The target was the ESCRT-II complex subunit VPS25 from Chlamydomonadales: MDKGKTKCLVYWKRVDEWAAVVTEFVRTYGLSDSVMTVDELSSGDDVRGTDLYGLHAEVLTRALKLLEAQGKVRTFKGATPEELGVKFI

The starting binder was a nanobody, numbered sequentially along its chain: DVQLVESGGGSVQAGGSLRLSCAASGKTLSTYTVGWFRQAPGKEREGVAAGLTSRGLTYYADSVKGRFTVSLDNAENTVYLQMNSLKPEDTALYYCAAYPYSRGGGWREENFAYWGQGTQVTVSS

Backbone model:
């Protein structure tokens, strides 16, 4: 029961839980005041072996927007609307 | 592997404008992360702007956002920092820096492998 429930939570998370995964990643890798692209945050070398690796950009973006509403990050766009960067505060 | 040379520094009155240039040789900057950094006397060096200029994906420090703009001239292999509405607190030695864009690690000062010599900007009241 608990082990099965834990496995489901690892693979299926709410947006606020994904926001917490991002926050912990930032703390673990010392990325305060750093800037990353959404591509780096889902596909970069530092995220290999984490739950963020391979996360759909739509889910990651929703998590980042939640953090931005909380004042924990700022997002910014590139030349196209699909290109998104994030500053961690 | 790439050499960077800044130019365009000088003295200007508060409210004025300057454009800094960062000319690159050896490799094209279109696939590099390019950053502008500055160091005022007695202070730690700080990031001013950084990004993938070829994609328009540039982050600006709060102190310069809306006043400074980064652009790339591919034909001249040169990145520019347009500085408008300059303030005395913008006085510093300005550096351009670059490293080949790679996914991961973030746009942190320690990731920038190539640095120019710096160009002085002085803004008087």
């Amino acid at each position: 029961m608990d082990k099965g429930k834990t496995k489901c939570l690892v693979y299926w998370k709410r947006v606020d839980e994904w926001a917490a995964v991002v926050t912990e990643f930032v703390r673990t890798y010392g990325l305060s005041d750093s800037v990353m692209t959404v591509d780096e945050l889902s596909s970069g070398d530092d995220v290999r072996g984490t739950d963020l690796y391979g996360l759909h950009a739509e889910v990651l973006t929703r998590a980042l927007k939640l953090l931005e509403a909380q004042g924990k990050v700022r997002t910014f766009k590139g030349a196209t609307p699909e290109e998104l960067g994030v500053k961690f505060i | 592997d790439v050499q960077l040379v800044e130019s365009g520094g000088g003295s200007v009155q508060a409210g004025g404008s300057l454009r800094l240039s960062c000319a690159a040789s050896g490799k094209t900057l279109s696939t590099y992360t390019v950053g502008w950094f500055r160091q005022a006397p007695g202070k730690e060096r700080e990031g001013v702007a950084a990004g993938l200029t070829s994609r328009g994906l540039t982050y600006y420090a709060d102190s310069v956002k809306g006043r400074f703009t980064v652009s790339l001239d591919n034909a001249e292999n040169t990145v520019y920092l347009q500085m408008n509405s300059l303030k005395p607190e913008d006085t510093a030695l300005y550096y351009c820096a670059a490293y080949p864009y790679s996914r991961g690690g973030g746009w942190r000062e320690e990731n920038f492998a190539y640095w120019g010599q710096g160009t002085q900007v002085t803004v008087s009241s």

The site on the target comprised strands (S34–T37, R74, F76, K77, L84, G85, K87), helical residues (D39, E40, D45, D46) and adjoining loops. All structures and binding effects described here were computed, and none was measured. The starting nanobody had no reliably predicted binding mode. Each variant was built on, and compared with, the best design so far, termed the current lead.

The first variant, W107->V/R108->Y, altered CDR3 residues whose contacts were still undefined. It likely ranked below the starting design as a binder. Its placement also remained uncertain, leaving no structural explanation.

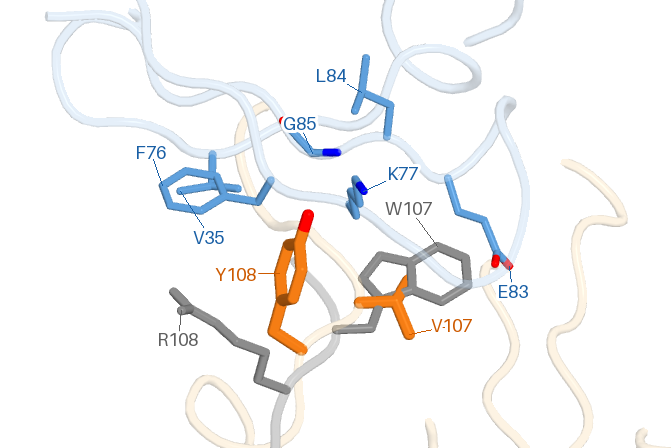
W107->V/R108->Y near target V35 and F76, with the old binder overlaid on the new pose (old side chains gray, new ones orange, target residues blue). Only one of the repeated predictions is pictured each time, with dashes for its possible hydrogen bonds; the text counts only contacts that most of the models share.

T33->V/T58->V/Y59->W changed CDR1 and CDR2, again without known contacts. According to the model, it likely enhanced binding, and it became the current lead. A defined pose emerged: W59 lay against target V35, F76 and K87, V58 grazed F76, and V33 made no lasting contact. The broad indole plausibly suited this largely nonpolar surface, although the mutations were not separated here.

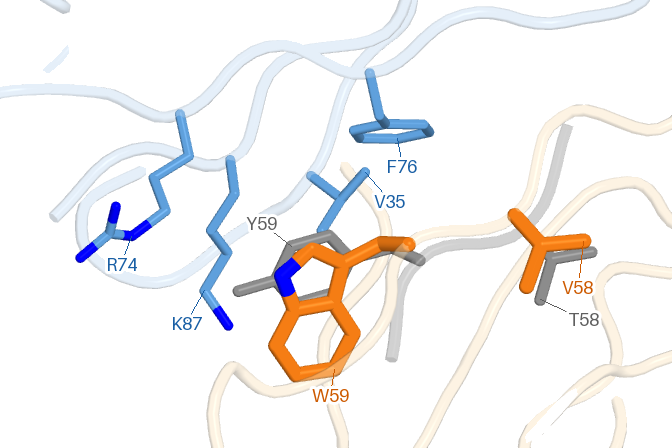
T58->V/Y59->W beside target V35, R74, F76 and K87.

R108->F replaced a CDR3 arginine that hydrogen-bonded to the backbone of target G30 and rested on S34. It probably left the binder holding the target far less tightly. The pose became uncertain, perhaps because phenylalanine could offer this polar loop no side-chain hydrogen bond.

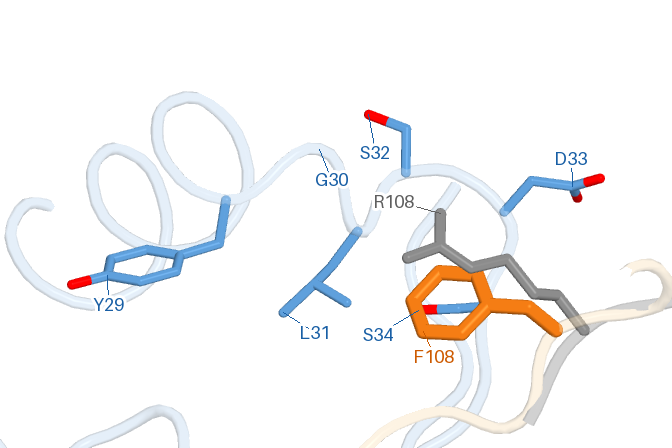
R108->F overlaid on the earlier pose, near target G30 and S34.

In Y101->G/S102->F/G106->L, the CDR3 tyrosine had packed against and hydrogen-bonded to target E40, S102 had brushed E40, and G106 had skirted S34–M36 and D46. Predicted affinity fell sharply. The binder could no longer be placed, possibly through loss of the tyrosine or crowding by the larger residues.

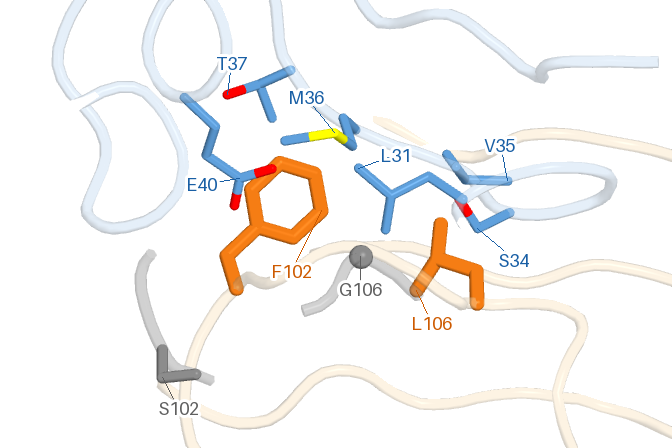
S102->F/G106->L overlaid on the earlier pose, near target S34–T37 and E40.

W59->Y/W107->F/R108->W changed the CDR2 tryptophan on target V35, F76 and K87, the arginine at G30, and W107, which paired backbones with V35 and covered V35 and T37. The variant likely ranked far below the current lead. No dependable pose remained, suggesting that these aromatic substitutes could not together reproduce the original fit.

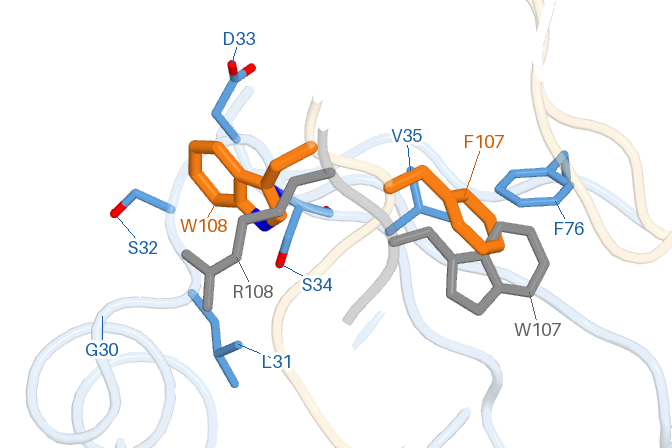
W107->F/R108->W overlaid on the earlier pose, near target G30, S34 and V35.

G56->Q/S102->R replaced a CDR2 glycine lightly touching target K77 and G78 and the CDR3 serine near E40. The model indicated stronger binding, and both mutations entered the current lead. Q56 packed against target A79, while R102 only grazed E40. Either the added packing or positive charge near the acidic residues could have helped.

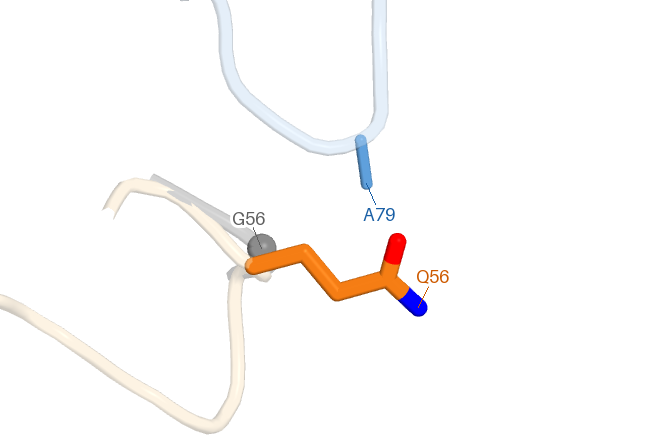
G56->Q beside target A79.

L57->P/R103->N/G105->F involved a CDR2 leucine nestled among target T37, F76, K77, G78 and L84. In CDR3, R103 formed a salt bridge with target D39 and contacted S43–D45, and the G105 backbone hydrogen-bonded to D46. The variant probably bound much less tightly. Its pose was unresolved, and lost packing, lost charge or altered loop shape could each have been responsible.

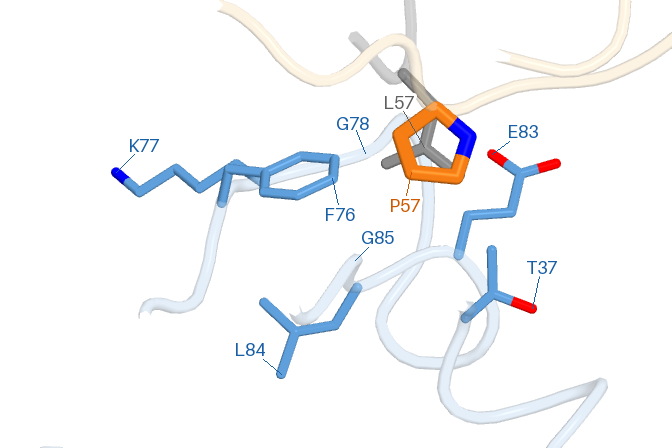
L57->P near target T37, F76, K77 and G78.

W59->Y/Y101->R/W107->L exchanged the aromatics that met target V35/F76/K87, E40 and V35/T37, respectively. Predicted affinity dropped steeply. No reliable complex formed in the model, so an arginine near E40 apparently could not offset the combined loss of ring surface.

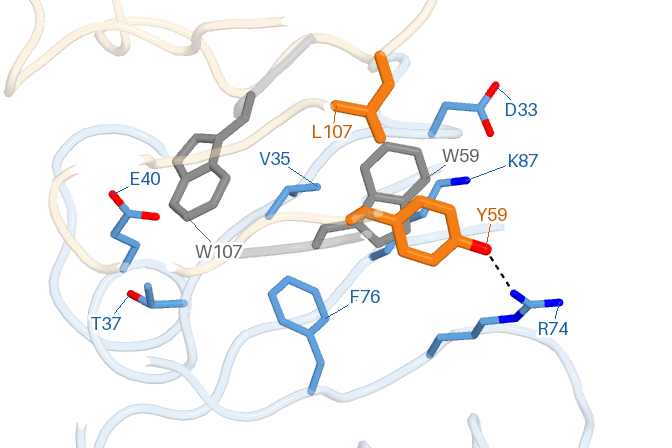
W59->Y/W107->L near target V35, T37, F76 and K87.

W107->Y alone changed the residue lying over target V35 and T37. With it, the binder likely ranked far below the current lead. Even this conservative exchange left the pose undefined, implying that the indole's size and shape mattered, since tyrosine could in principle make the same backbone bond.

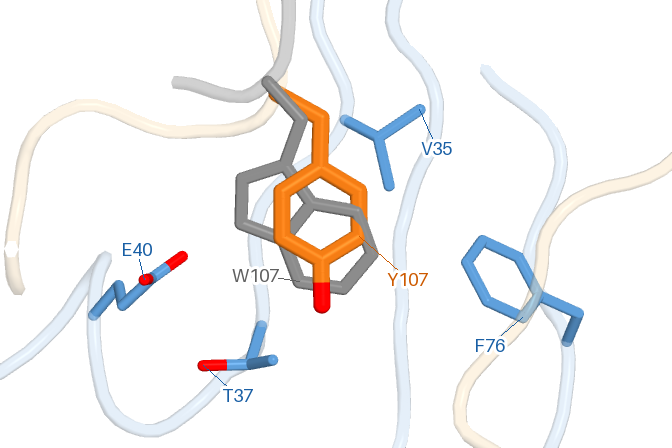
W107->Y near target V35, T37, E40 and F76.

V58->Y/R103->A/W107->Q replaced a marginal contact with target F76, the salt bridge to D39 and the packing on V35 and T37. The model pointed to greatly diminished binding. The binder had no settled placement, consistent with the sensitivity of position 107, though the other mutations may have contributed.

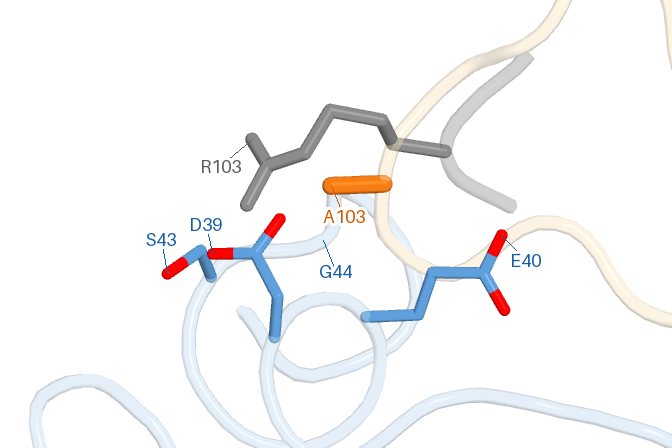
R103->A near target D39, E40, S43 and G44.

R108->N returned to the arginine at target G30 and S34. It probably left binding less tight. The pose survived, with N108 hydrogen-bonding to S34 but no longer to G30. A short polar side chain thus seemed a better substitute than phenylalanine, while lacking arginine's reach.

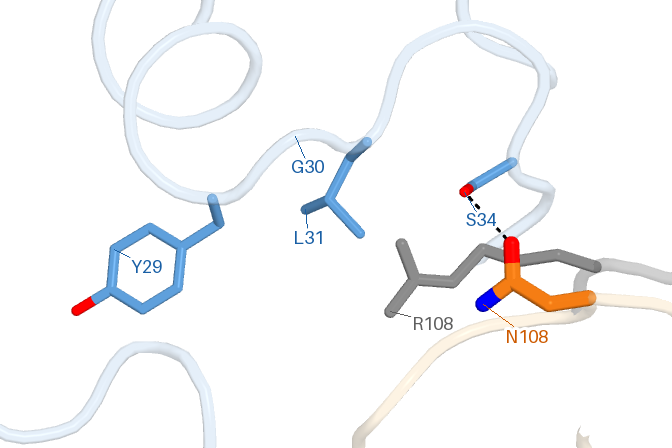
R108->N near target Y29, G30, L31 and S34.

R55->K/R103->Y altered a CDR2 residue that paired backbones with target A79 and leaned on E83, together with the arginine spanning D39 and S43–D45. Predicted affinity went down markedly. K55 kept those contacts and added a salt bridge to E83. Y103 hydrogen-bonded to D39 and packed on D39 and E40, but the charge pair and the S43–D45 contacts vanished, as did the bond from binder G105 to target D46. This disruption seemed the likelier cause, despite a new bond from binder R108 to target S34.

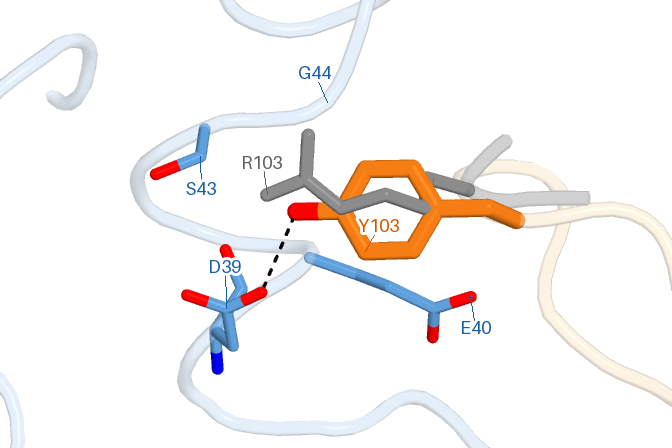
R103->Y near target D39, E40, S43 and G44.

Y99->K changed a CDR3 residue with no persistent target contact. The variant likely ranked far above the current lead, and replaced it. K99 only brushed target E40, but its neighbours rearranged. Binder Y101 traded its hydrogen bond to E40 for bonds to T37 and D39, and packed on T37. R102 took over from R103 at target D39 and S43. The gain plausibly came from this reseating of the loop and from extra positive charge near the acidic patch.

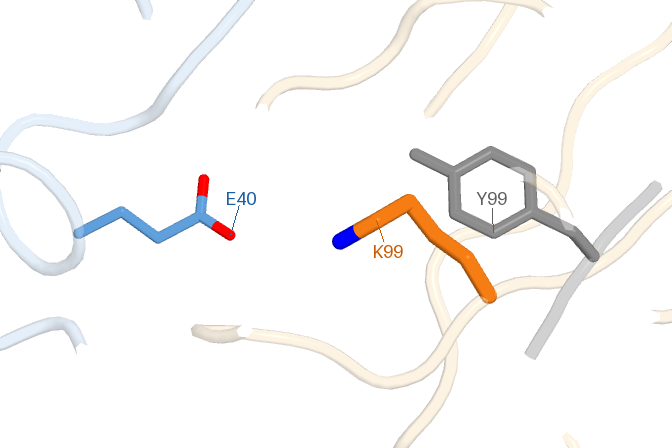
Y99->K near target E40.

V33->T reverted a CDR1 residue that made no stable contact with the target. According to the model, it likely diminished binding. T33 made none either, yet binder R103 lost its packing on target D45, while G105 gained a bond to S34 and W107 packed on E40. Valine may have supported CDR3 indirectly, but the contacts did not establish this.

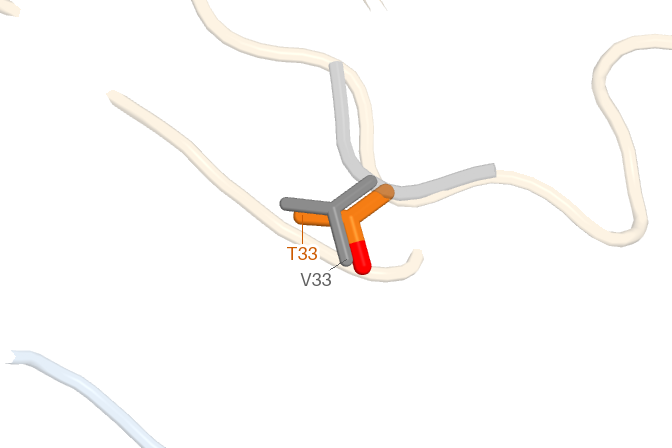
V33->T, with no target residue close enough to be drawn.

L57->E/G104->S replaced the leucine seated among target T37, F76–G78 and L84, and a CDR3 glycine grazing D46. It probably left the binder much more loosely bound. The pose was no longer dependable, plausibly because a carboxylate suited that partly nonpolar niche poorly, although the serine may also have strained CDR3.

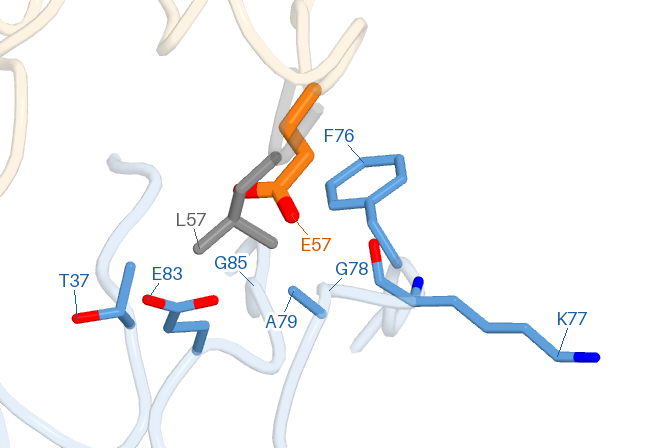
L57->E near target T37, F76, K77 and E83.

In Y101->V/R102->Y/G105->K, Y101 had engaged target T37, D39 and E40, R102 had formed a salt bridge with D39 and contacted E40, S43 and D45, and G105 had bonded to D46. Predicted affinity declined greatly. V101 retained only packing on E40, and Y102 hydrogen-bonded to D39 but lost the salt bridge and S43. K105 turned to target Y29, L31 and S34, while binder R103 left D45. Added packing by W107 on target M36 and F76 apparently did not compensate for the weakened polar network.

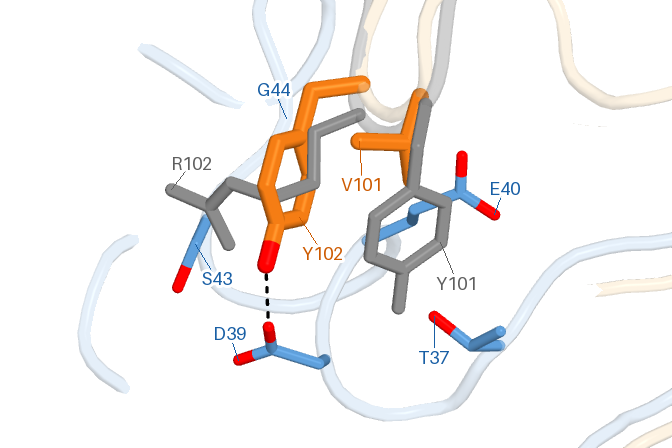
Y101->V/R102->Y near target T37, D39, E40 and S43.

The best design carried T33->V/G56->Q/T58->V/Y59->W/Y99->K/S102->R. It had a confidently modelled interface and far better predicted binding than the start: DVQLVESGGGSVQAGGSLRLSCAASGKTLSTYVVGWFRQAPGKEREGVAAGLTSRQLVWYADSVKGRFTVSLDNAENTVYLQMNSLKPEDTALYYCAAKPYRRGGGWREENFAYWGQGTQVTVSS

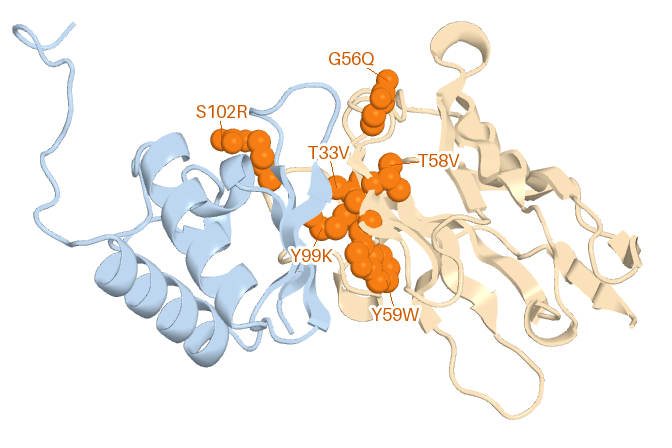
The final complex, with the target pale blue, the binder pale orange and side chains differing from the start as orange spheres.

Overall, the predictions favored large nonpolar side chains on the target's strands: binder W107 over V35 and T37, W59 over V35, F76 and K87, and L57 beside F76 and L84. The evidence was most direct for W107, where even tyrosine was disfavored. At the target's acidic D39–D46 stretch, they favored a cationic CDR3 with K99, R102 and R103, along with the hydrogen-bonding ring of Y101. Binder R108 reached the backbone of target G30, R55 met A79 and E83, and framework D62 paired with R74. Valine was preferred to threonine at binder position 33, despite lying away from the target. The predictions argued against shrinking W107 or replacing R108 and, on the evidence of combined mutations only, against removing the arginines facing the acidic patch, placing proline or glutamate at 57, or enlarging the glycines at 104–106.